The target was the protein ApaG from Gammaproteobacteria.

Target sequence: MSDYQIKVDIKTEYLPRQSEPRKQQYAFAYHIAIANQGSESAQLISRHWIIIDGNQARQEVKGQGVVGEQPLITPGETFRYSSGVILETEVGTMSGTYHMLSETGTPFDAPIPTFLLAIPNAVH

Starting nanobody, numbered sequentially along the chain: QLQLVESGGGLVQAGGSMRLSCAASGSISTLVMGWHRQAPGKQRELVAAISNKLTLYDDSVKGRFTISRDNTKNTVYLQMNSLKVEDTAVYYCARLTNGTLEASYWGQGTQVTVSS

Computed backbone of the complex, before any changes:
Amino acid sequence: MSDYQIKVDIKTEYLPRQSEPRKQQYAFAYHIAIANQGSESAQLISRHWIIIDGNQARQEVKGQGVVGEQPLITPGETFRYSSGVILETEVGTMSGTYHMLSETGTPFDAPIPTFLLAIPNAVH
Amino acid sequence: QLQLVESGGGLVQAGGSMRLSCAASGSISTLVMGWHRQAPGKQRELVAAISNKLTLYDDSVKGRFTISRDNTKNTVYLQMNSLKVEDTAVYYCARLTNGTLEASYWGQGTQVTVSS
């Protein structure tokens, strides 16, 4: 049970130069760190994102790997990558799951904690 | 299921121009399409994205590269001007998701080499 300890940490960044508020385009980067704190290597196979915008509109994204890779993450290793998202609103959230495969062939899910996307001064 | 084939890469001198093409096997008119690049030893990074709602560029190429599409030919283009040695990479065409700029499907890539 505890052999599958994947910690997911997220930092976000509003991208004003890639945004066009007049067109309701708000671009954000997210910087992901996926740490294997367990005792077995685990491979990231696929991802599933749930995106909720400020109008409560829901989108789902599924895809193989991340950034063109299906990294094998060994115990004590952290895999880092960055990507982005465009919202039609100044605020929103993302959450989801990485679908993993242990070195012994056991599939398991690594939850992605919900994180906030917001432009500066969007909290009211 | 969607097939993407990149072409147009090659060797070019710094300051030069090059146009990449990405032929899709089906309609792209409702999709978010993009170009990524991967330099040796680095992760793939988004270069540009296009849909009927947006056009977006990475800061490093803004003003030098132009993404465009021809929906009647199911083709996406990347016009690259004022090329720099640091633009050397394998360039990949991708179908992106509407919700993120993450690729859901990739082409095979085309090498661009910029010499000084």
């Amino acid at each position: 049970m505890s052999d599958y300890q994947i910690k997911v940490d997220i930092k976000t960044e509003y991208l004003p130069r890639q945004s066009e508020p007049r067109k309701q385009q708000y671009a954000f980067a997210y910087h992901i760190a996926i740490a294997n704190q367990g005792s077995e290597s685990a491979q990231l196979i696929s991802r599933h994102w749930i995106i909720i915008d400020g109008n409560q509109a829901r989108q789902e994204v599924k895809g193989q790997g991340v950034v063109g890779e299906q990294p094998l993450i060994t115990p004590g290793e952290t895999f880092r990558y960055s990507s982005g998202v465009i919202l039609e609103t100044e605020v929103g959230t993302m959450s989801g799951t990485y679908h993993m495969l242990s070195e012994t062939g056991t599939p398991f899910d690594a939850p992605i904690p919900t994180f906030l996307l917001a432009i500066p001064n969007a909290v009211h | 299921q969607l097939q993407l084939v990149e072409s147009g890469g090659g060797l070019v001198q710094a300051g030069g121009s090059m146009r990449l093409s990405c032929a899709a096997s089906g309609s792209i008119s409702t999709l978010v399409m993009g170009w990524h690049r991967q330099a040796p030893g680095k992760q793939r990074e988004l270069v540009a994205a296009i849909s009927n709602k947006l056009t977006l560029y990475d800061d490093s190429v803004k003003g030098r590269f132009t993404i465009s599409r021809d929906n009647t030919k199911n083709t996406v283009y990347l016009q690259m001007n004022s090329l720099k040695v640091e633009d050397t990479a394998v360039y990949y065409c991708a179908r992106l998701t509407n919700g993120t700029l993450e690729a859901s499907y990739w082409g095979q890539g085309t090498q661009v080499t910029v010499s000084s």

Every structure and every verdict on binding here came from computation, and none was measured.

The first design carried L101A, in the binder's CDR3 loop, and it came out behind the starting sequence in the prediction. Neither molecule could be placed on ApaG with confidence, so there were no contacts to compare. Alanine removed most of leucine's hydrophobic side chain, which suggested that some nonpolar bulk was useful here. The start remained the parent sequence, the one on which further edits were made.

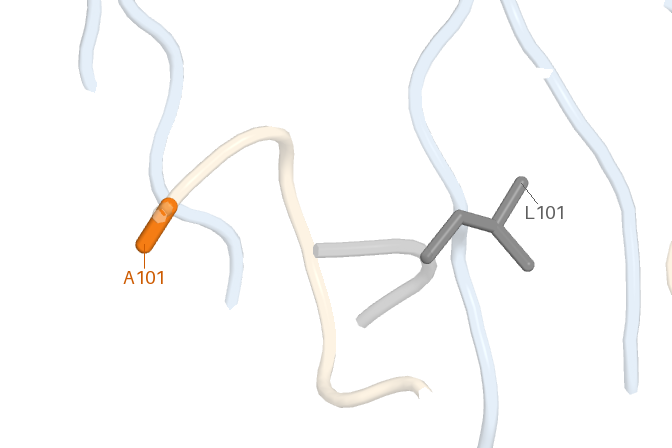
L101A, with the old binder laid onto the new pose, the old side chain gray and the new one orange; target residues are blue in close-ups, but none is near enough here. Each close-up shows one of several predicted models, with close polar atoms joined by dashes; the description keeps to bonds found in a majority of the models.

With K53Y, in CDR2, predicted affinity fell. The edit exchanged a flexible, positively charged side chain for a neutral aromatic one. No dependable binding geometry emerged before or after, so the cost of losing the charge could not be separated from that of adding the ring.

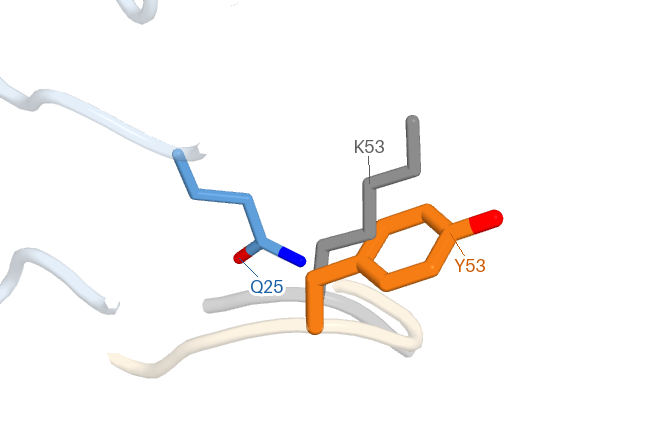
K53Y beside target Gln25, with the old binder laid onto the new pose.

K53T put a small polar residue at the same position and was computed to be unfavorable. The complex was again too uncertain to interpret. Since a large and a small replacement had both fallen behind, the simplest inference was that lysine's charge or reach mattered, and the binder kept Lys53.

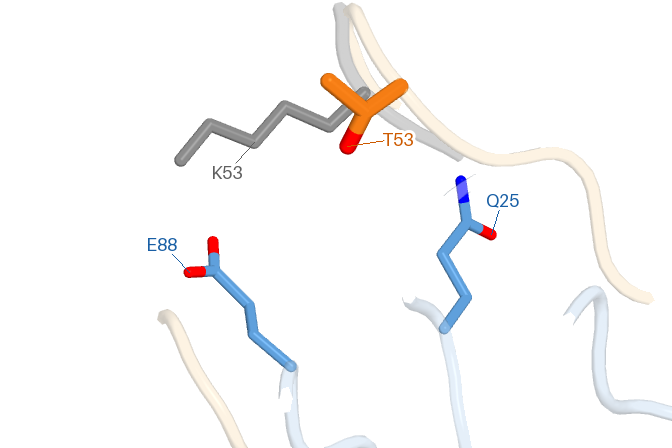
K53T with target Gln25 and Glu88.

One residue further along CDR2, L54D sent computed binding down. Aspartate is branched like leucine, but its carboxylate is costly to take out of water. That would be a liability against a nonpolar surface, although no reliable model was available to show one.

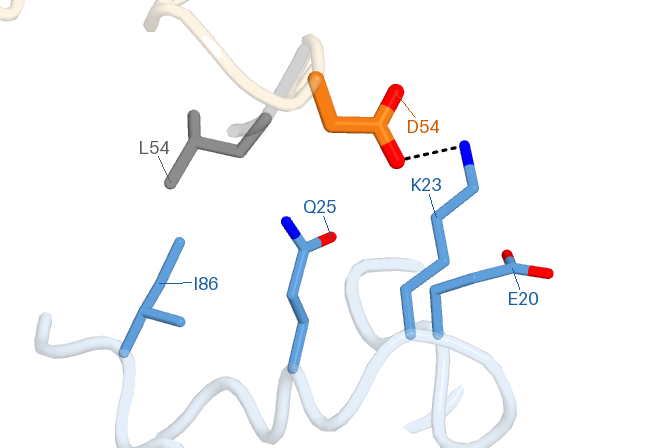
L54D among target Glu20, Lys23, Gln25 and Ile86.

Back in CDR3, the A103W design came out behind the parent sequence in the prediction. An indole in place of a methyl group needs much more room, and it may have crowded the loop or the target. With the binder's placement unresolved, that stayed a guess.

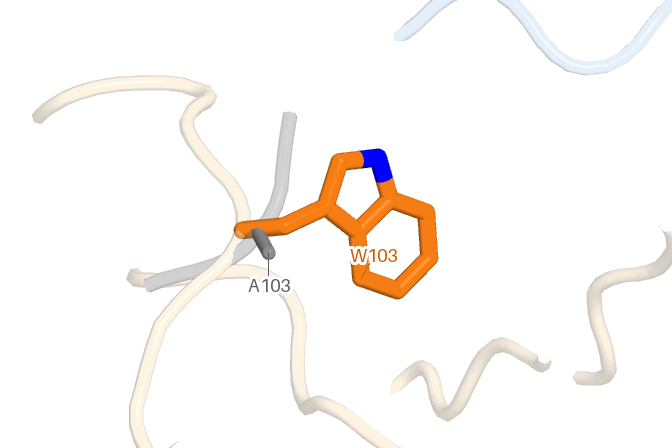
A103W, with the old binder laid onto the new pose and no target residue close enough to draw.

The neighboring CDR3 edit, E102Q, lowered predicted affinity. Neither version had a trustworthy pose, but the chemistry was informative. Glutamine keeps nearly all of glutamate's size and shape while dropping its charge, so the result hinted that the binder benefited from an acid at this position.

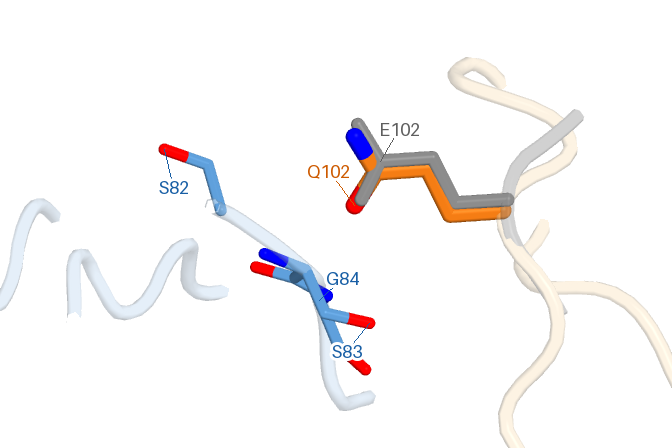
E102Q with target Ser82, Ser83 and Gly84, the old binder superimposed on the new pose.

S104Q, also in CDR3, left computed binding about where it was. One neutral polar side chain replaced another, and the extra length did nothing to settle the nanobody on the target. The parent sequence was still the starting one.

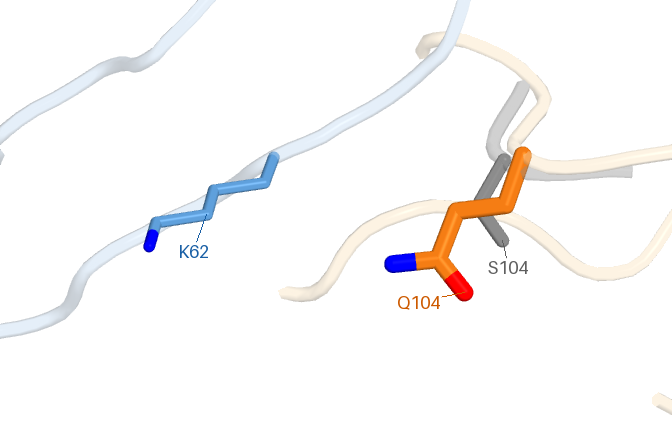
S104Q with target Lys62.

The next design carried L54Y in CDR2, and predicted affinity rose sharply. Where the leucine version had no well-defined position on ApaG, this one did, with binder Tyr54 lying against target Gln25 and Ile86. A tyrosine offers a broad face to a hydrophobic group like isoleucine and also tolerates a polar neighbor like glutamine. It plausibly covered this mixed patch in a way that the shorter leucine and the charged aspartate could not. L54Y was carried forward, and this design became the parent sequence.

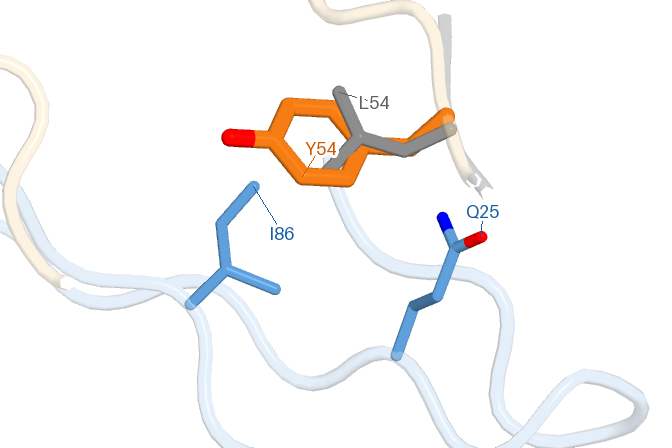
L54Y with target Gln25 and Ile86.

On that background, the CDR2 edit L56H made no appreciable difference to the prediction. Binder Leu56 had rested against target Gln18 and Ile86. Histidine kept both contacts and added a hydrogen bond to Gln18, while the backbone of binder Lys53 gained one to target Gln25. Polar groups give up bonds to water when they pair at an interface, which may be why these additions brought no net benefit. The edit was not kept.

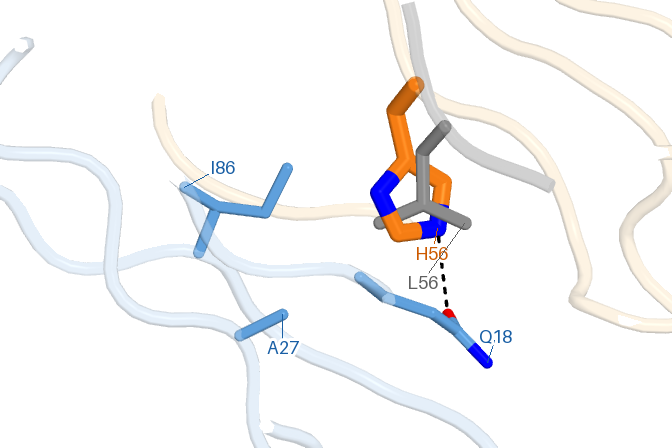
L56H with target Gln18, Ala27 and Ile86.

E102R reversed a charge in CDR3, and computed binding dropped steeply. In the parent sequence, binder Glu102 formed a salt bridge with target Arg47 and a hydrogen bond with target Tyr30, fitting against both of them and against target Ser83. With arginine there, the model no longer held the binder in a definite position. The likely cause was a positive charge placed opposite Arg47, turning attraction into repulsion.

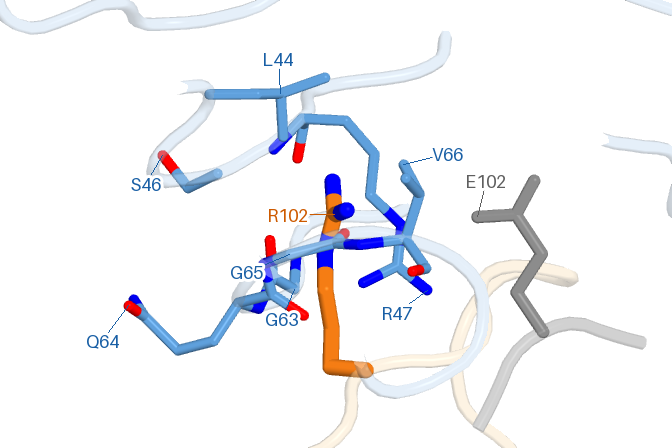
E102R laid onto the earlier design's pose, with nearby target residues including Leu44, Ser46 and Arg47.

E102W, at the same site, was computed to be strongly unfavorable. The glutamate's links to target Tyr30 and Arg47 gave way to a complex with no reliable geometry. Tryptophan supplied plenty of surface and no positive charge, so repulsion alone could not account for the sensitivity of this position, though bulk might have contributed here.

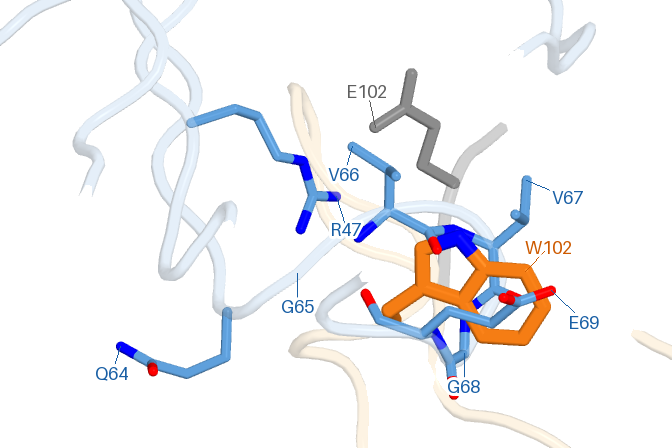
E102W overlaid on the earlier design's pose, with target Arg47 and the stretch from Gln64 to Glu69.

E102L offered a hydrophobic side chain closer to glutamate in size, and it came out far behind in the prediction. Once more the binder lost its defined placement, so excess bulk was an unlikely common explanation. Glutamine, arginine, tryptophan and leucine all lacked the carboxylate, which pointed to its pairing with target Arg47, supported by target Tyr30, as the feature that mattered. Glu102 stayed in the binder.

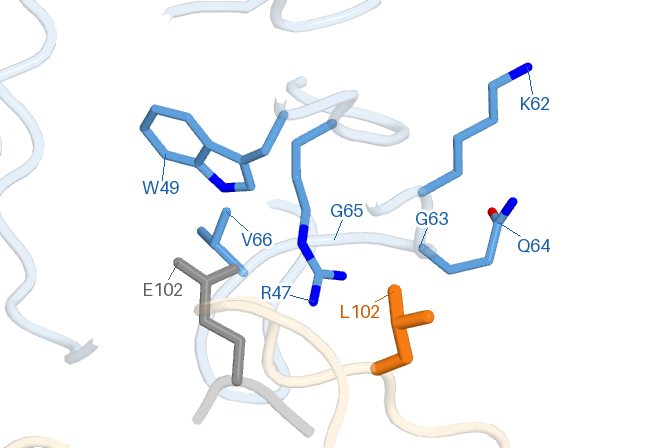
E102L set onto the earlier design's pose, with target Arg47, Trp49 and Lys62 through Val66.

With L101T, next door in CDR3, predicted affinity fell. Binder Leu101 had made a main-chain to main-chain hydrogen bond with target Gly84 and nestled against Gly84 and Ile86, on a strand of the target. Threonine preserved that bond and added another from its hydroxyl to the Gly84 backbone, but the packing disappeared, as did a hydrogen bond between binder Asp59 and target Gln18. Together with the earlier alanine result, this suggested that leucine's nonpolar contact was worth more than an extra polar bond.

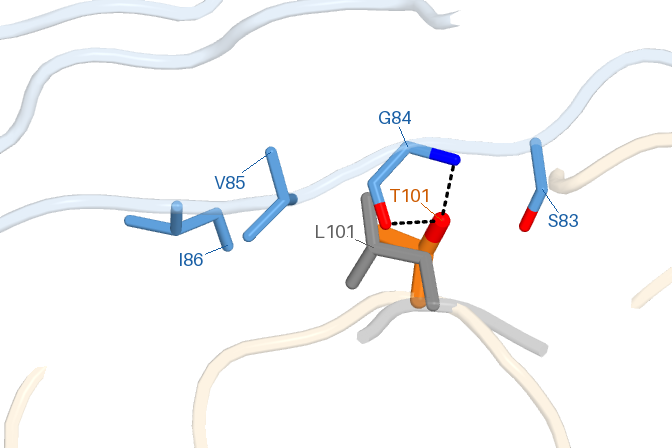
L101T alongside target Ser83, Gly84, Val85 and Ile86.

The L56F design, edited in CDR2, came out ahead in the prediction. Phenylalanine retained leucine's contacts with target Gln18 and Ile86 and also reached target Ala27, although the hydrogen bond from binder Asp59 to Gln18 was lost. The larger, flatter side chain may have covered this partly hydrophobic surface more completely. L56F joined L54Y in the parent sequence.

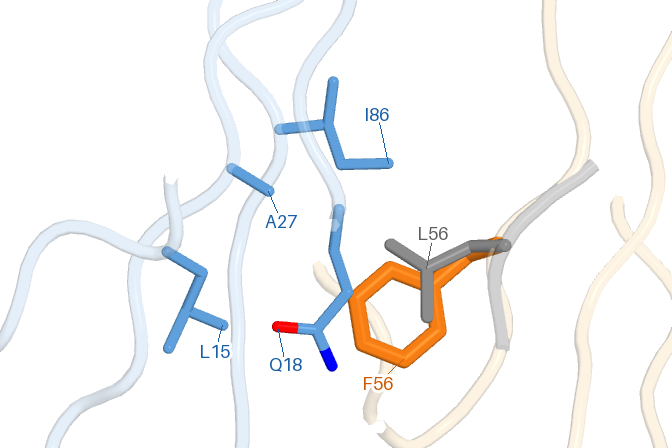
L56F with target Leu15, Gln18, Ala27 and Ile86.

Y54A cut the nearby CDR2 tyrosine back to a methyl group, and computed binding went down by a wide margin. The ring had lain against target Gln25 and Ile86, and without it the nanobody could not be positioned reliably. Binder Phe56 evidently could not stand in for it, even though both rings had touched the same isoleucine.

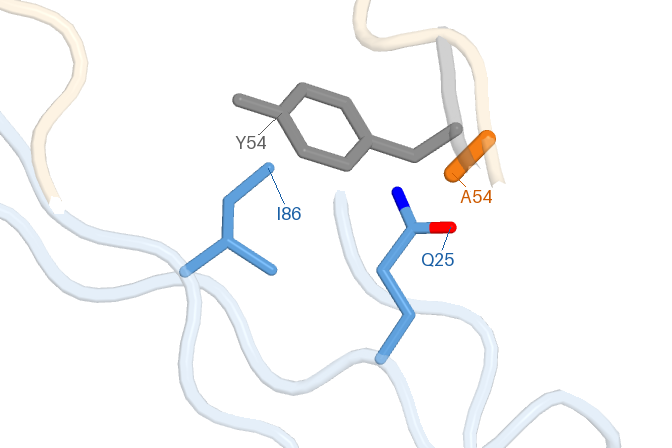
Y54A with target Gln25 and Ile86.

Y54H placed a different aromatic ring there and was computed to be strongly unfavorable. Histidine still met target Gln25 but no longer touched target Ile86. Aromatic character alone therefore seemed insufficient. Across leucine, aspartate, alanine and histidine, the most consistent reading was that this position needed a large, mostly nonpolar ring able to reach the isoleucine. The parent sequence kept its tyrosine.

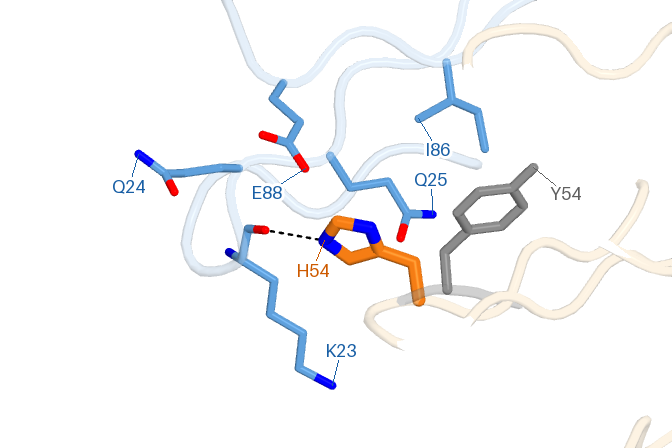
Y54H with target Lys23, Gln24, Gln25, Ile86 and Glu88.

S104D introduced an acid into CDR3, and predicted affinity rose. Neither serine nor aspartate made a persistent contact with ApaG, so the contacts did not explain the gain. An effect on loop conformation or longer-range electrostatics was possible, and would fit the indifference to neutral glutamine, though that edit had been made on an earlier background. S104D was added to the parent sequence.

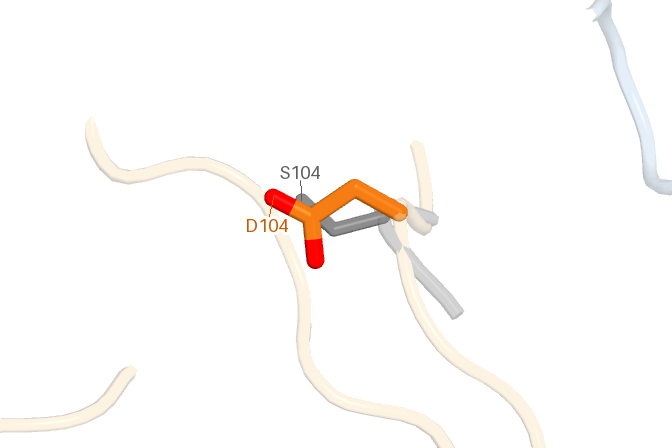
S104D, with no target residue near enough to be drawn.

F56H, in CDR2, came out roughly level with this parent sequence in the prediction. On this background binder Phe56 touched target Gln18 and Ile86, without the earlier contact to target Ala27. Histidine held both and hydrogen-bonded to Gln18, and binder Asp59 also came into contact with that glutamine. These additions may have offset the more polar ring. Histidine had now matched leucine on one background and phenylalanine on another, which cautioned against a strict ranking at this position. Phe56 was retained.

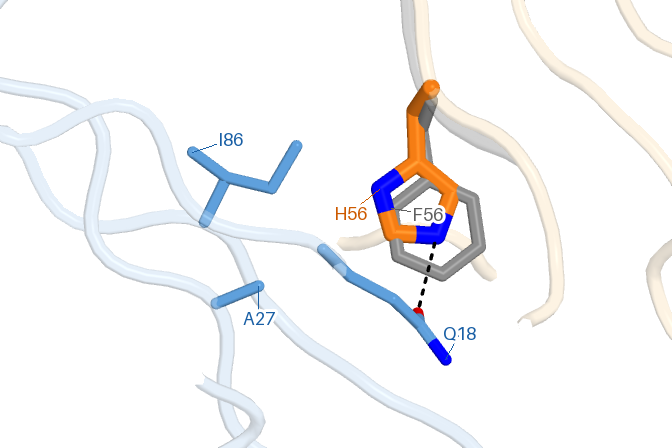
F56H with target Gln18, Ala27 and Ile86.

The best design overall combined L54Y, L56F and S104D. It came out far ahead of the start in the prediction, and its interface was modelled with confidence.

Final sequence: QLQLVESGGGLVQAGGSMRLSCAASGSISTLVMGWHRQAPGKQRELVAAISNKYTFYDDSVKGRFTISRDNTKNTVYLQMNSLKVEDTAVYYCARLTNGTLEADYWGQGTQVTVSS

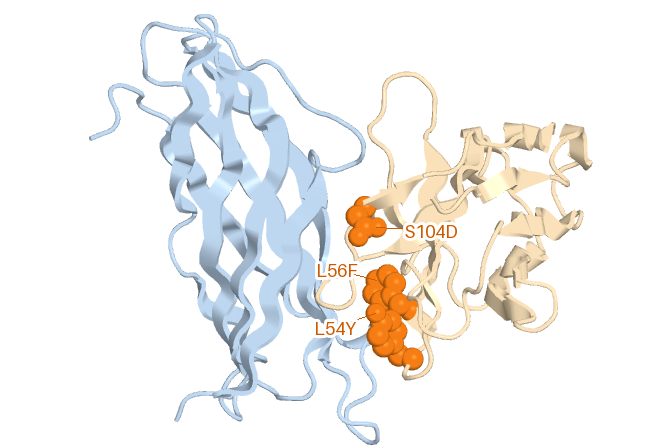
The whole final complex, with the target pale blue, the binder pale orange and the side chains that differ from the start shown as orange spheres.

What the predictions favored against ApaG was nonpolar cover for target Ile86 together with an acid for target Arg47. Binder Tyr54, Phe56 and Leu101 all converged on the isoleucine. Position 54 called for a large aromatic ring, with tyrosine much the best of the residues tried. Position 101 favored a hydrophobic side chain of leucine's size, its backbone bonded to target Gly84. Position 56 was more forgiving, with phenylalanine ahead of leucine and histidine a comparable alternative. Binder Glu102 tolerated none of its replacements, and in the final model it paired with target Arg47 and hydrogen-bonded to target Tyr30 and Trp49.

Around that core, the predictions preferred lysine at binder position 53, which ended up in a salt bridge with target Glu88, and alanine over tryptophan at 103, where the backbone bonded to target Arg47. Aspartate was favored at 104 without an evident partner. Further contacts were never tested by an edit: binder Asp59 and Lys62 with target Arg17, binder Gln43 with target Arg80 and Tyr81, binder Thr97 with target Val61, and binder Trp106 with target Val67 and Gly68. The changes to avoid in the binder, by these predictions, were removing the charge at 53 or 102, shrinking 54 or 101, putting a bulky ring at 103, and giving up contact with target Ile86 in exchange for a hydrogen bond.